# Fitting a nanobody to a DUF4242 domain

A tryptophan, the only one in the target sequence, sits near the start of a helix in this DUF4242 domain-containing protein from a Chloroflexota bacterium. The site around it combines helix faces with leucine-bearing loops. The structures and binding effects described here are all inferred by computation, not observed in experiments.

Target sequence: MNYYLAEMKLRVDAGSDLSWIRQVLDAACRRVDGASPGLKILSAVHIPDDGRLSCIVTAAGREDVQRLFDIALLPSARVLEVVDV

Starting nanobody (VHH): DVQLVESGGGLVHPGGSLRLSCAASGRTSSIQAMGWFRQAPGKDREFVAAILWTIDFTYYADSVQGRFTISRDNDKNSVYLQMNSLKPEDTAVYYCAAKVSRGLFSPSGDYDYWGRGTQVTVSS

In silico complex, binder last:
């Protein structure tokens, strides 16, 4: 399993409840569990000043991470392989 | 080109139930999500509930959580809103909305097509 940093532009209304973001990501993970074993979202943060979502994801490959965001109807992400320090 | 027609609105006493329906027609294979919104007189339109087609994900406004249930019928391209434990504050015109475009999505916004609405009145 590899570690990935995934970043995307995701603007939300000021003061809005952001819990739907984690909920939709968790639902997407459940949907692909059989096809993408070991895919997990380790952390997800939204950066309001930049309007960006940043996630740390474990997965077998970068394509699995892109597919996760596609089925969740989230914007295209920039996905970089990273190492845990 | 998606057309949306709401039905099921009406007058009900507090504590009662109603079930709203939204029938989609046209290019329904392009639908990716559907939602319900409502607008009371003199107020802004507010989000009620949404359902995503691809992953069977549902999301609700805090004010209706636990009382309303959104669902869909794959065979009929229809979405439903079961409204239980209705309160006078739920009185509004309820609108169905659909998203077909790709890209940035929020359950509370970014819908492409809208129905004409159906009136729900909760009163003694």
């Amino acid at each position: 399993m590899n570690y990935y940093l995934a970043e995307m532009k995701l603007r939300v209304d000021a003061g809005s409840d952001l819990s739907w973001i984690r909920q939709v990501l968790d639902a997407a993970c459940r949907r692909v569990d059989g096809a993408s074993p070991g895919l997990k979202i380790l952390s997800a943060v939204h950066i309001p000043d930049d309007g960006r979502l940043s996630c740390i994801v474990t997965a077998a490959g970068r394509e699995d991470v892109q597919r996760l965001f596609d089925i969740a109807l989230l914007p295209s992400a920039r996905v970089l392989e990273v190492v845990d320090v | 080109d998606v057309q949306l027609v709401e039905s099921g609105g009406g007058l009900v006493h507090p504590g009662g139930s109603l079930r709203l329906s939204c029938a989609a027609s046209g290019r329904t294979s392009s639908i990716q999500a559907m939602g319900w919104f409502r607008q009371a007189p003199g107020k802004d339109r507010e989000f009620v509930a949404a359902i995503l087609w691809t992953i069977d994900f549902t999301y609700y406004a805090d004010s209706v959580q636990g009382r309303f249930t959104i669902s869909r019928d794959n065979d009929k391209n229809s979405v439903y809103l079961q409204m239980n434990s209705l309160k006078p504050e739920d009185t509004a015109v309820y609108y169905c909305a659909a998203k077909v475009s790709r890209g940035l999505f929020s359950p509370s916004g970014d819908y492409d097509y809208w129905g004409r609405g159906t009136q729900v009145t909760v009163s003694s």

Residues are numbered sequentially along each chain, not by an antibody scheme. In the starting model, the binder's CDR2 lies across the helices: Thr54 and Ile55 meet target Arg31 and Ile71, Phe57 covers target Gln23, Val24 and Ala27, and Tyr59 reaches target Asp17 and Trp20. CDR3 touches Trp20 and the loops, while Gln32 of CDR1 rests on target Leu73. Each trial mutates the parent sequence, meaning the best design so far, and is judged against it.

## CDR2 on the helices, CDR3 on the loops

Trial 1 combines T54S in CDR2 with L104Q and S106T in CDR3. Binder Thr54 hydrogen-bonds through its backbone to target Arg31 and also bonds to the backbone of Ile71. Binder Leu104 lies against target Leu10 and Pro75, and Ser106 grazes target Trp20. Predicted affinity increases, and all three mutations enter the parent sequence.

Ser54 preserves the hydrogen bonds. Gln104 keeps the leucine's contacts while reaching target Arg11 and bonding to its backbone, and Thr106, with its extra methyl group, settles against Trp20. Either CDR3 change could help, but this trial cannot apportion the credit.

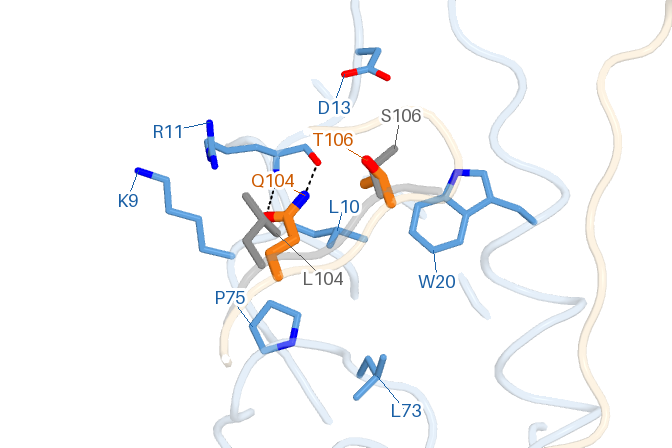
L104Q and S106T, with old side chains in gray, new ones in orange, and target residues including Leu10, Arg11, Trp20 and Pro75 in blue. Throughout, dashed lines are the polar contacts of just the one model drawn; the text goes by what most predictions agree on, which may be fewer bonds.

Trial 2 makes D56L in CDR2, where the aspartate only brushes target Ala27 and Arg30. The variant is a poorer predicted binder and is dropped. It cannot be placed reliably on the target, so there are no contacts to explain why. Leucine may suit an exposed loop turn less well than aspartate does.

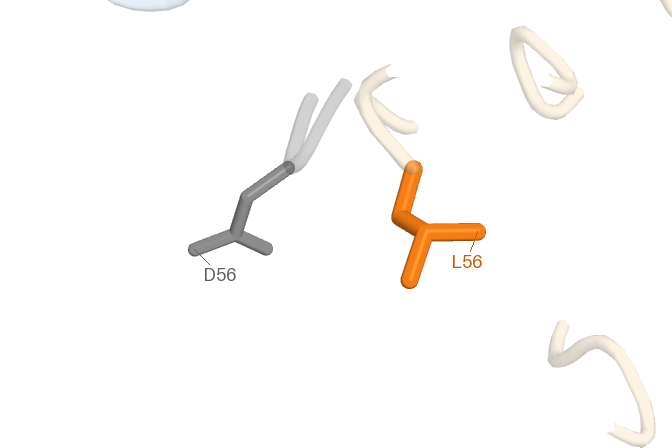
D56L in the binder, with no target residue near enough to be drawn.

Trial 3 tests I55R next door. The isoleucine nestles among target Ala27, Ala28, Arg31 and Ile71. Predicted affinity is far lower, and Ile55 stays. No trustworthy model of the complex emerges, but a long, positive side chain is plausibly a poor match for a mostly nonpolar patch bordered by another arginine.

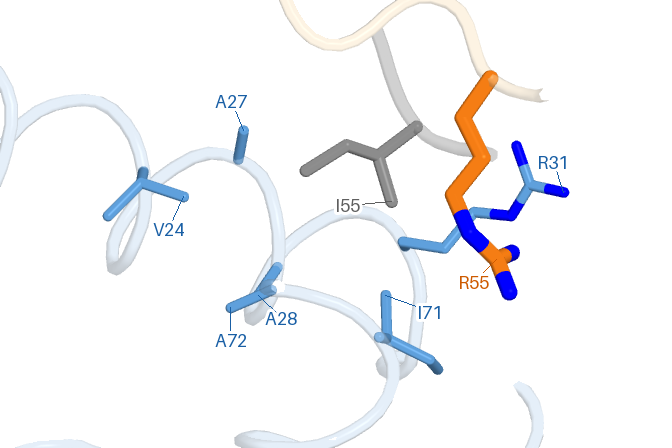
I55R beside target Ala27, Ala28, Arg31 and Ile71.

Trial 4 moves to CDR3 with F105I. The phenylalanine leans on target Leu73, and their backbones share a hydrogen bond. The variant underperforms in silico and is set aside. Its binding geometry is uncertain. Isoleucine is hydrophobic too, which suggests that shape matters: a side chain branched close to the backbone may not replace a flat ring.

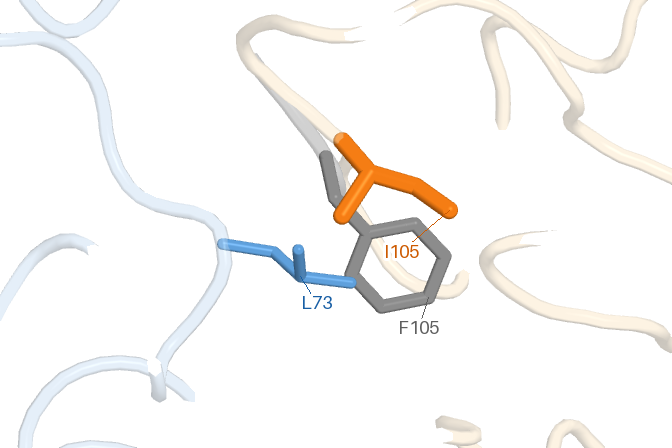
F105I next to target Leu73.

## Around Leu73 and Pro75

Trial 5 pairs L52I in CDR2 with K99Y in CDR3. Binder Leu52 contacts target Leu73, whereas Lys99 has no consistent partner on the target. The result is a better predicted binder, and both mutations are carried forward.

Ile52 still meets Leu73, and Tyr99 just reaches it. Elsewhere, binder Ile55 loses target Ala27 and Tyr59 loses its hydrogen bond to target Asp17, but the binder's framework Asp62 no longer sits near the like charge of Asp17. Better enclosure of Leu73 or reduced repulsion might explain the gain, though neither mutation is tested alone.

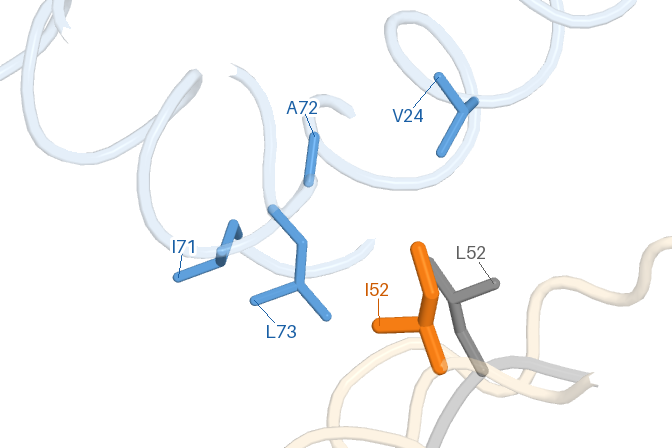
L52I with target Val24, Ile71, Ala72 and Leu73.

Trial 6 shortens two side chains with D56G and Q104A. In the model of the current parent sequence, Asp56 skims target Arg31, and Gln104 touches target Leu10 and Pro75 without the Arg11 bond. Predicted affinity is about the same, so neither mutation is kept. Gly56 makes no lasting contact, and Ala104 retains only Pro75. Neither original side chain seems essential, and tolerance of glycine fits the idea that position 56 mainly serves a turn.

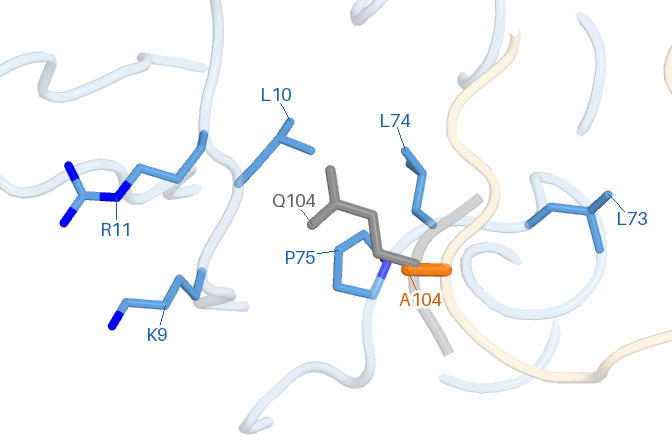
Q104A near target Leu10, Arg11 and Pro75.

Trial 7 introduces F57Y and Q104M. Binder Phe57 spans target Trp20, Gln23, Val24 and Ala27, while Gln104 rests on Leu10 and Pro75. The variant performs much like the parent sequence in silico and is not adopted. Tyr57 adds a hydrogen bond to Gln23, but both it and binder Tyr59 lose touch with Trp20. Met104 keeps the glutamine's contacts. The gains and losses may simply cancel.

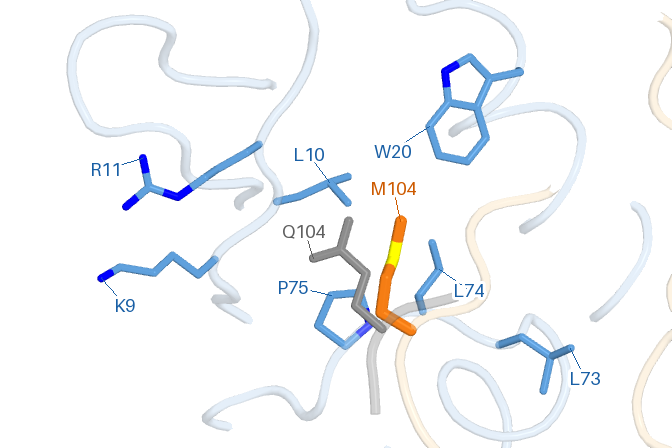
Q104M among target residues including Leu10, Trp20 and Pro75.

Trial 8 makes Q104T alone, again replacing the glutamine that lies on target Leu10 and Pro75. Predicted affinity is essentially unchanged, and the parent sequence stands. The shorter threonine reaches only Pro75, and binder Phe105 loses its backbone hydrogen bond to target Leu73. This edge of the interface appears able to loosen at little cost.

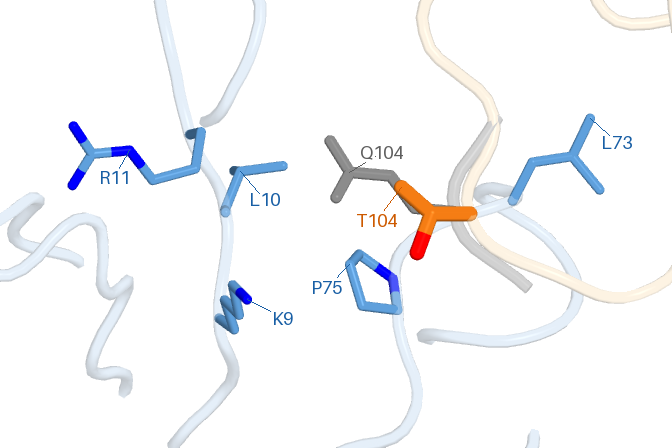
Q104T facing target Leu10, Leu73 and Pro75.

## The helix face at Gln23 and Val24

Trial 9 changes two CDR2 aromatics through F57I and Y59W. Phe57 covers the target helix from Trp20 to Ala27, and Tyr59 sits against Trp20. Predicted affinity decreases sharply, and both mutations are discarded.

Ile57 holds target Gln23, Val24 and Ala27 but not Trp20. Trp59 contacts Trp20 and Val24 and hydrogen-bonds to Gln23, while binder Ile55 regains Ala27. These contacts do not explain so large a drop. Losing the ring at 57 or accommodating a bigger one at 59 could be responsible.

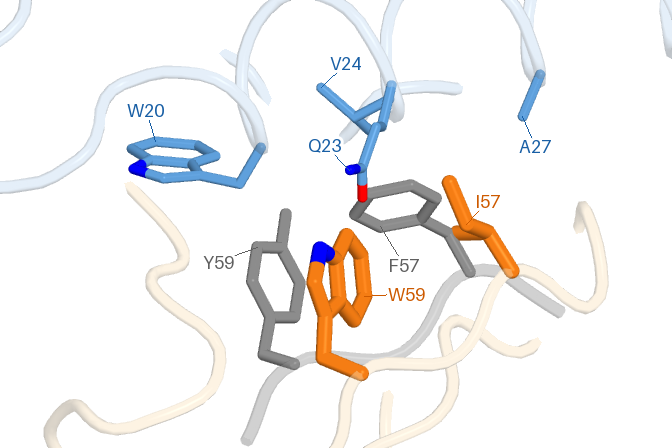
F57I and Y59W along target Trp20, Gln23, Val24 and Ala27.

Trial 10 combines D56Q with F57W, replacing the aspartate at the fringe of target Arg31 and the phenylalanine on that same helix face. This is a much poorer predicted binder, so the parent sequence is retained. The complex has no dependable structure. An indole may be too bulky at 57, although the glutamine could also contribute by disturbing the turn.

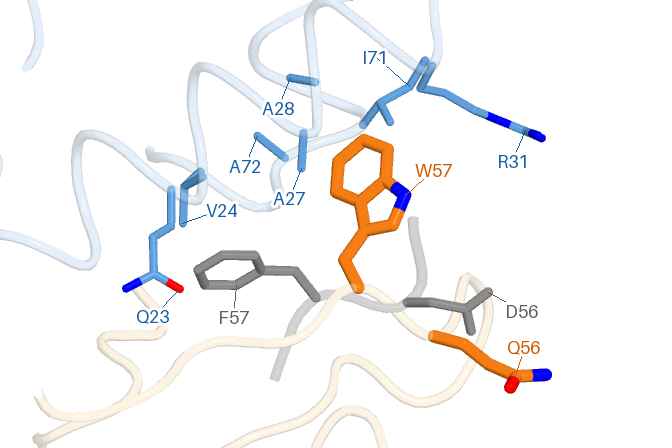
F57W and D56Q near target Gln23, Val24, Ala27 and Arg31.

## Along CDR3

Trial 11 makes Y99G, T106N and D110E. Binder Tyr99 lightly touches target Leu73, and neither Thr106 nor Asp110 holds a stable target contact in the current model. Predicted affinity is lower, and none of the three is kept.

Gly99 and Glu110 do not engage the target. Asn106 and binder Pro107 now meet target Trp20, and Tyr59 contacts target Gln23 and bonds to Asp17 again. Those additions do not account for the loss. One possibility is that glycine at 99 leaves CDR3 less well supported.

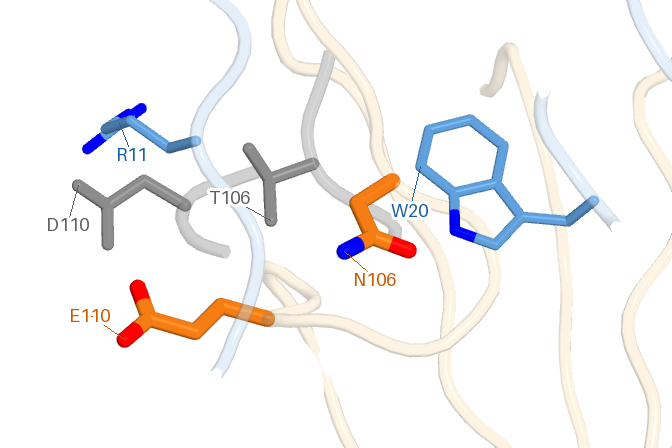
T106N and D110E with target Arg11 and Trp20.

Trial 12 tries F105R, at the residue that meets target Leu73 through both packing and a backbone hydrogen bond. The variant underperforms badly in silico, and Phe105 remains. No reliable binding arrangement is found. A charged group is probably a poor neighbor for leucine, which would fit arginine costing more here than the nonpolar isoleucine does.

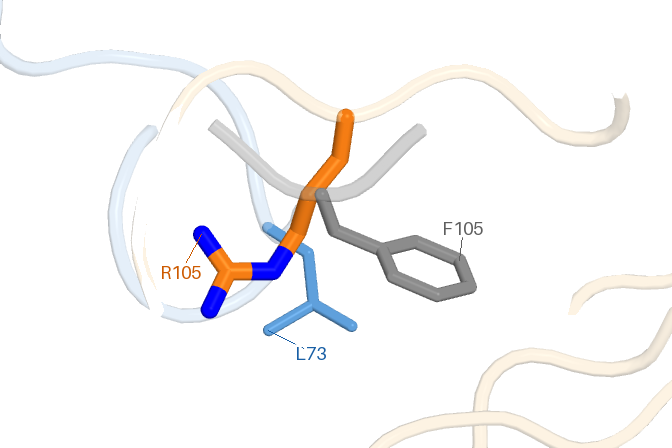
F105R beside target Leu73.

Trial 13 places a negative charge in CDR3 with Q104D, where glutamine contacts target Leu10 and Pro75. Predicted affinity holds roughly level, and Gln104 stays. Asp104 only grazes Pro75, and the backbone bond between binder Phe105 and target Leu73 disappears again. That bond seems dispensable, suggesting that the value of Phe105 lies more in its ring.

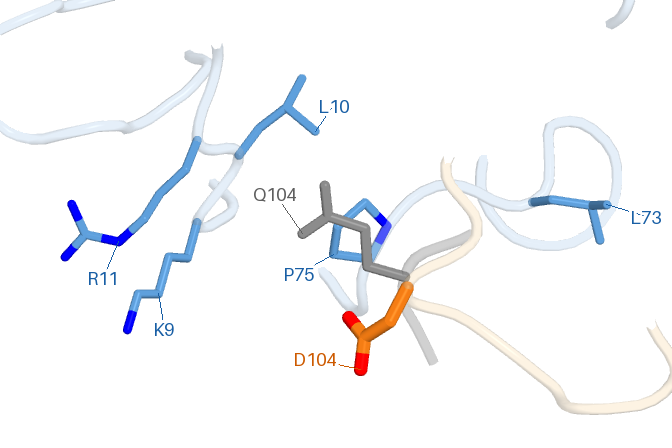
Q104D near target Lys9, Leu10, Arg11 and Pro75.

## From Asp17 to Arg31

Trial 14 returns to CDR2 with Y59R. The tyrosine rests on target Trp20, close to where the helix begins. Predicted affinity is much higher, and Arg59 joins the parent sequence.

The arginine keeps the Trp20 contact, forms a salt bridge with target Asp17, and hydrogen-bonds to Ser19 and Gln23. Elsewhere in the binder, the Thr58 backbone bonds to Gln23, Ile55 regains Ala27, and Thr106 returns to Trp20. Arginine likely suits this spot because its long stem can lie along the indole while its charged tip reaches the polar groups around it. As the only mutation, it can take the credit.

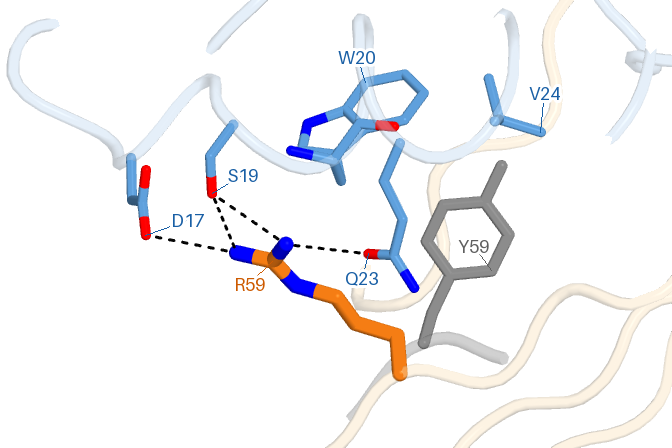
Y59R with target Asp17, Ser19, Trp20, Gln23 and Val24.

Trial 15 restores a starting residue with S54T. Binder Ser54 now bonds only to target Arg31, using its own backbone. There is no appreciable change in predicted affinity, and serine is retained. Thr54 makes the same bond, as expected of an interaction that does not use the side chain. This hints that the gain in trial 1 comes from CDR3, although the surrounding sequence now differs.

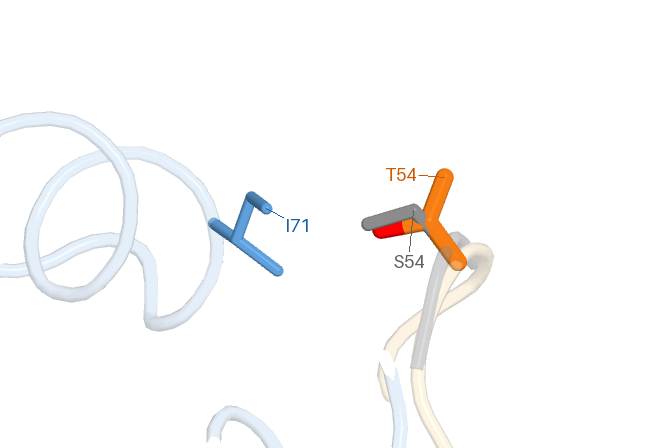
S54T next to target Ile71.

Trial 16 couples R59Y with Q104F. Binder Arg59 engages target Asp17, Ser19, Trp20 and Gln23. Gln104, in this parent sequence, contacts target Leu10, Arg11 and Pro75 and bonds to the Arg11 backbone. The variant is a far poorer predicted binder and is rejected.

Tyr59 keeps only Trp20, and Phe104 trades Arg11 for target Leu74. Binder Ile55, Thr58 and Tyr99 also lose their respective contacts with Ala27, Gln23 and Leu73. Given trial 14, removing the arginine is probably enough to explain the drop, leaving the effect of Phe104 unresolved.

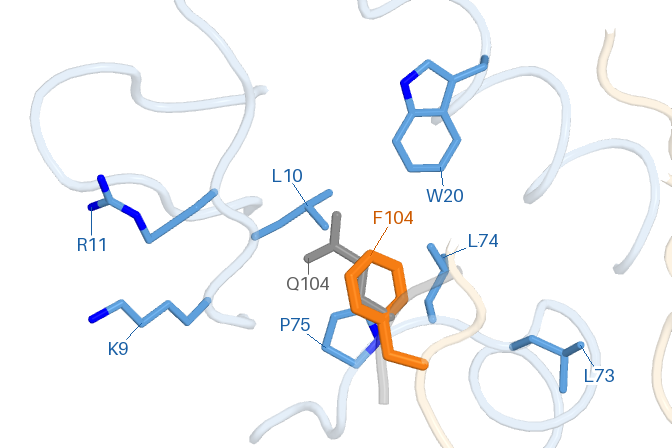
Q104F among target Leu10, Arg11, Leu74 and Pro75.

Trial 17 combines R59Y with S101G and T106N. Arg59 holds its network around target Asp17, Ser101 has no persistent target contact, and Thr106 lies on Trp20. Predicted affinity decreases steeply, leaving the parent sequence in place.

Tyr59 touches Trp20 and hydrogen-bonds to Asp17, Gly101 stays unengaged, and Asn106 still meets Trp20. Binder Phe57 picks up target Ala27 as Ile55 loses it, and the Thr58 bond to Gln23 is gone. A neutral hydrogen bond apparently cannot replace the arginine's network, though the CDR3 mutations may share the cost.

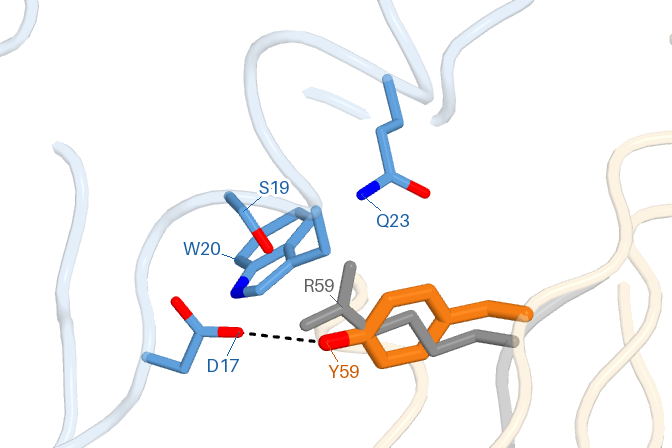
R59Y beside target Asp17, Ser19, Trp20 and Gln23.

## The interface as a whole

The best design comes from trial 14 and carries L52I, T54S, Y59R, K99Y, L104Q and S106T. Its predicted affinity is far higher than that of the starting nanobody, and its interface is modelled with confidence.

Final sequence: DVQLVESGGGLVHPGGSLRLSCAASGRTSSIQAMGWFRQAPGKDREFVAAIIWSIDFTRYADSVQGRFTISRDNDKNSVYLQMNSLKPEDTAVYYCAAYVSRGQFTPSGDYDYWGRGTQVTVSS

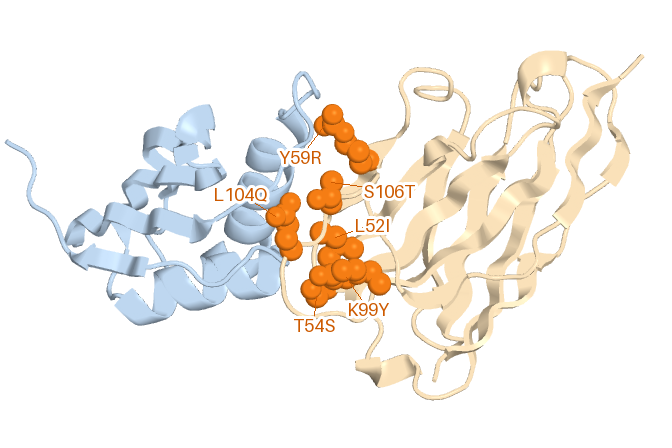
The final complex, with the target in pale blue, the binder in pale orange, and side chains that differ from the start as orange spheres.

The predictions most clearly favor arginine at binder position 59, lying on target Trp20 and reaching Asp17, Ser19 and Gln23. They also favor hydrophobic side chains of the appropriate shape: Ile55 against target Ala27, Ala28 and Arg31, Phe105 on target Leu73, and probably a single aromatic ring at 57, over target Gln23 and Val24. Binder Gln32, Ile52 and Tyr99 help surround Leu73, while Thr106 and Pro107 flank Trp20, though their individual contributions are not isolated.

Other positions look more forgiving. Serine and threonine serve equally at 54, and position 104 accepts small, nonpolar or acidic replacements with little predicted change. Position 56 appears to suit residues common in turns, such as aspartate or glycine.

The predictions argue against arginine at the hydrophobic positions 55 and 105, isoleucine at 105, leucine at 56, and giving up the arginine at 59. Isoleucine or tryptophan at 57 also warrants caution, although each is tested only alongside another mutation. Overall, the models favor a binder that covers the helix face and Leu73 with closely fitting nonpolar groups and brings a positive charge to Asp17.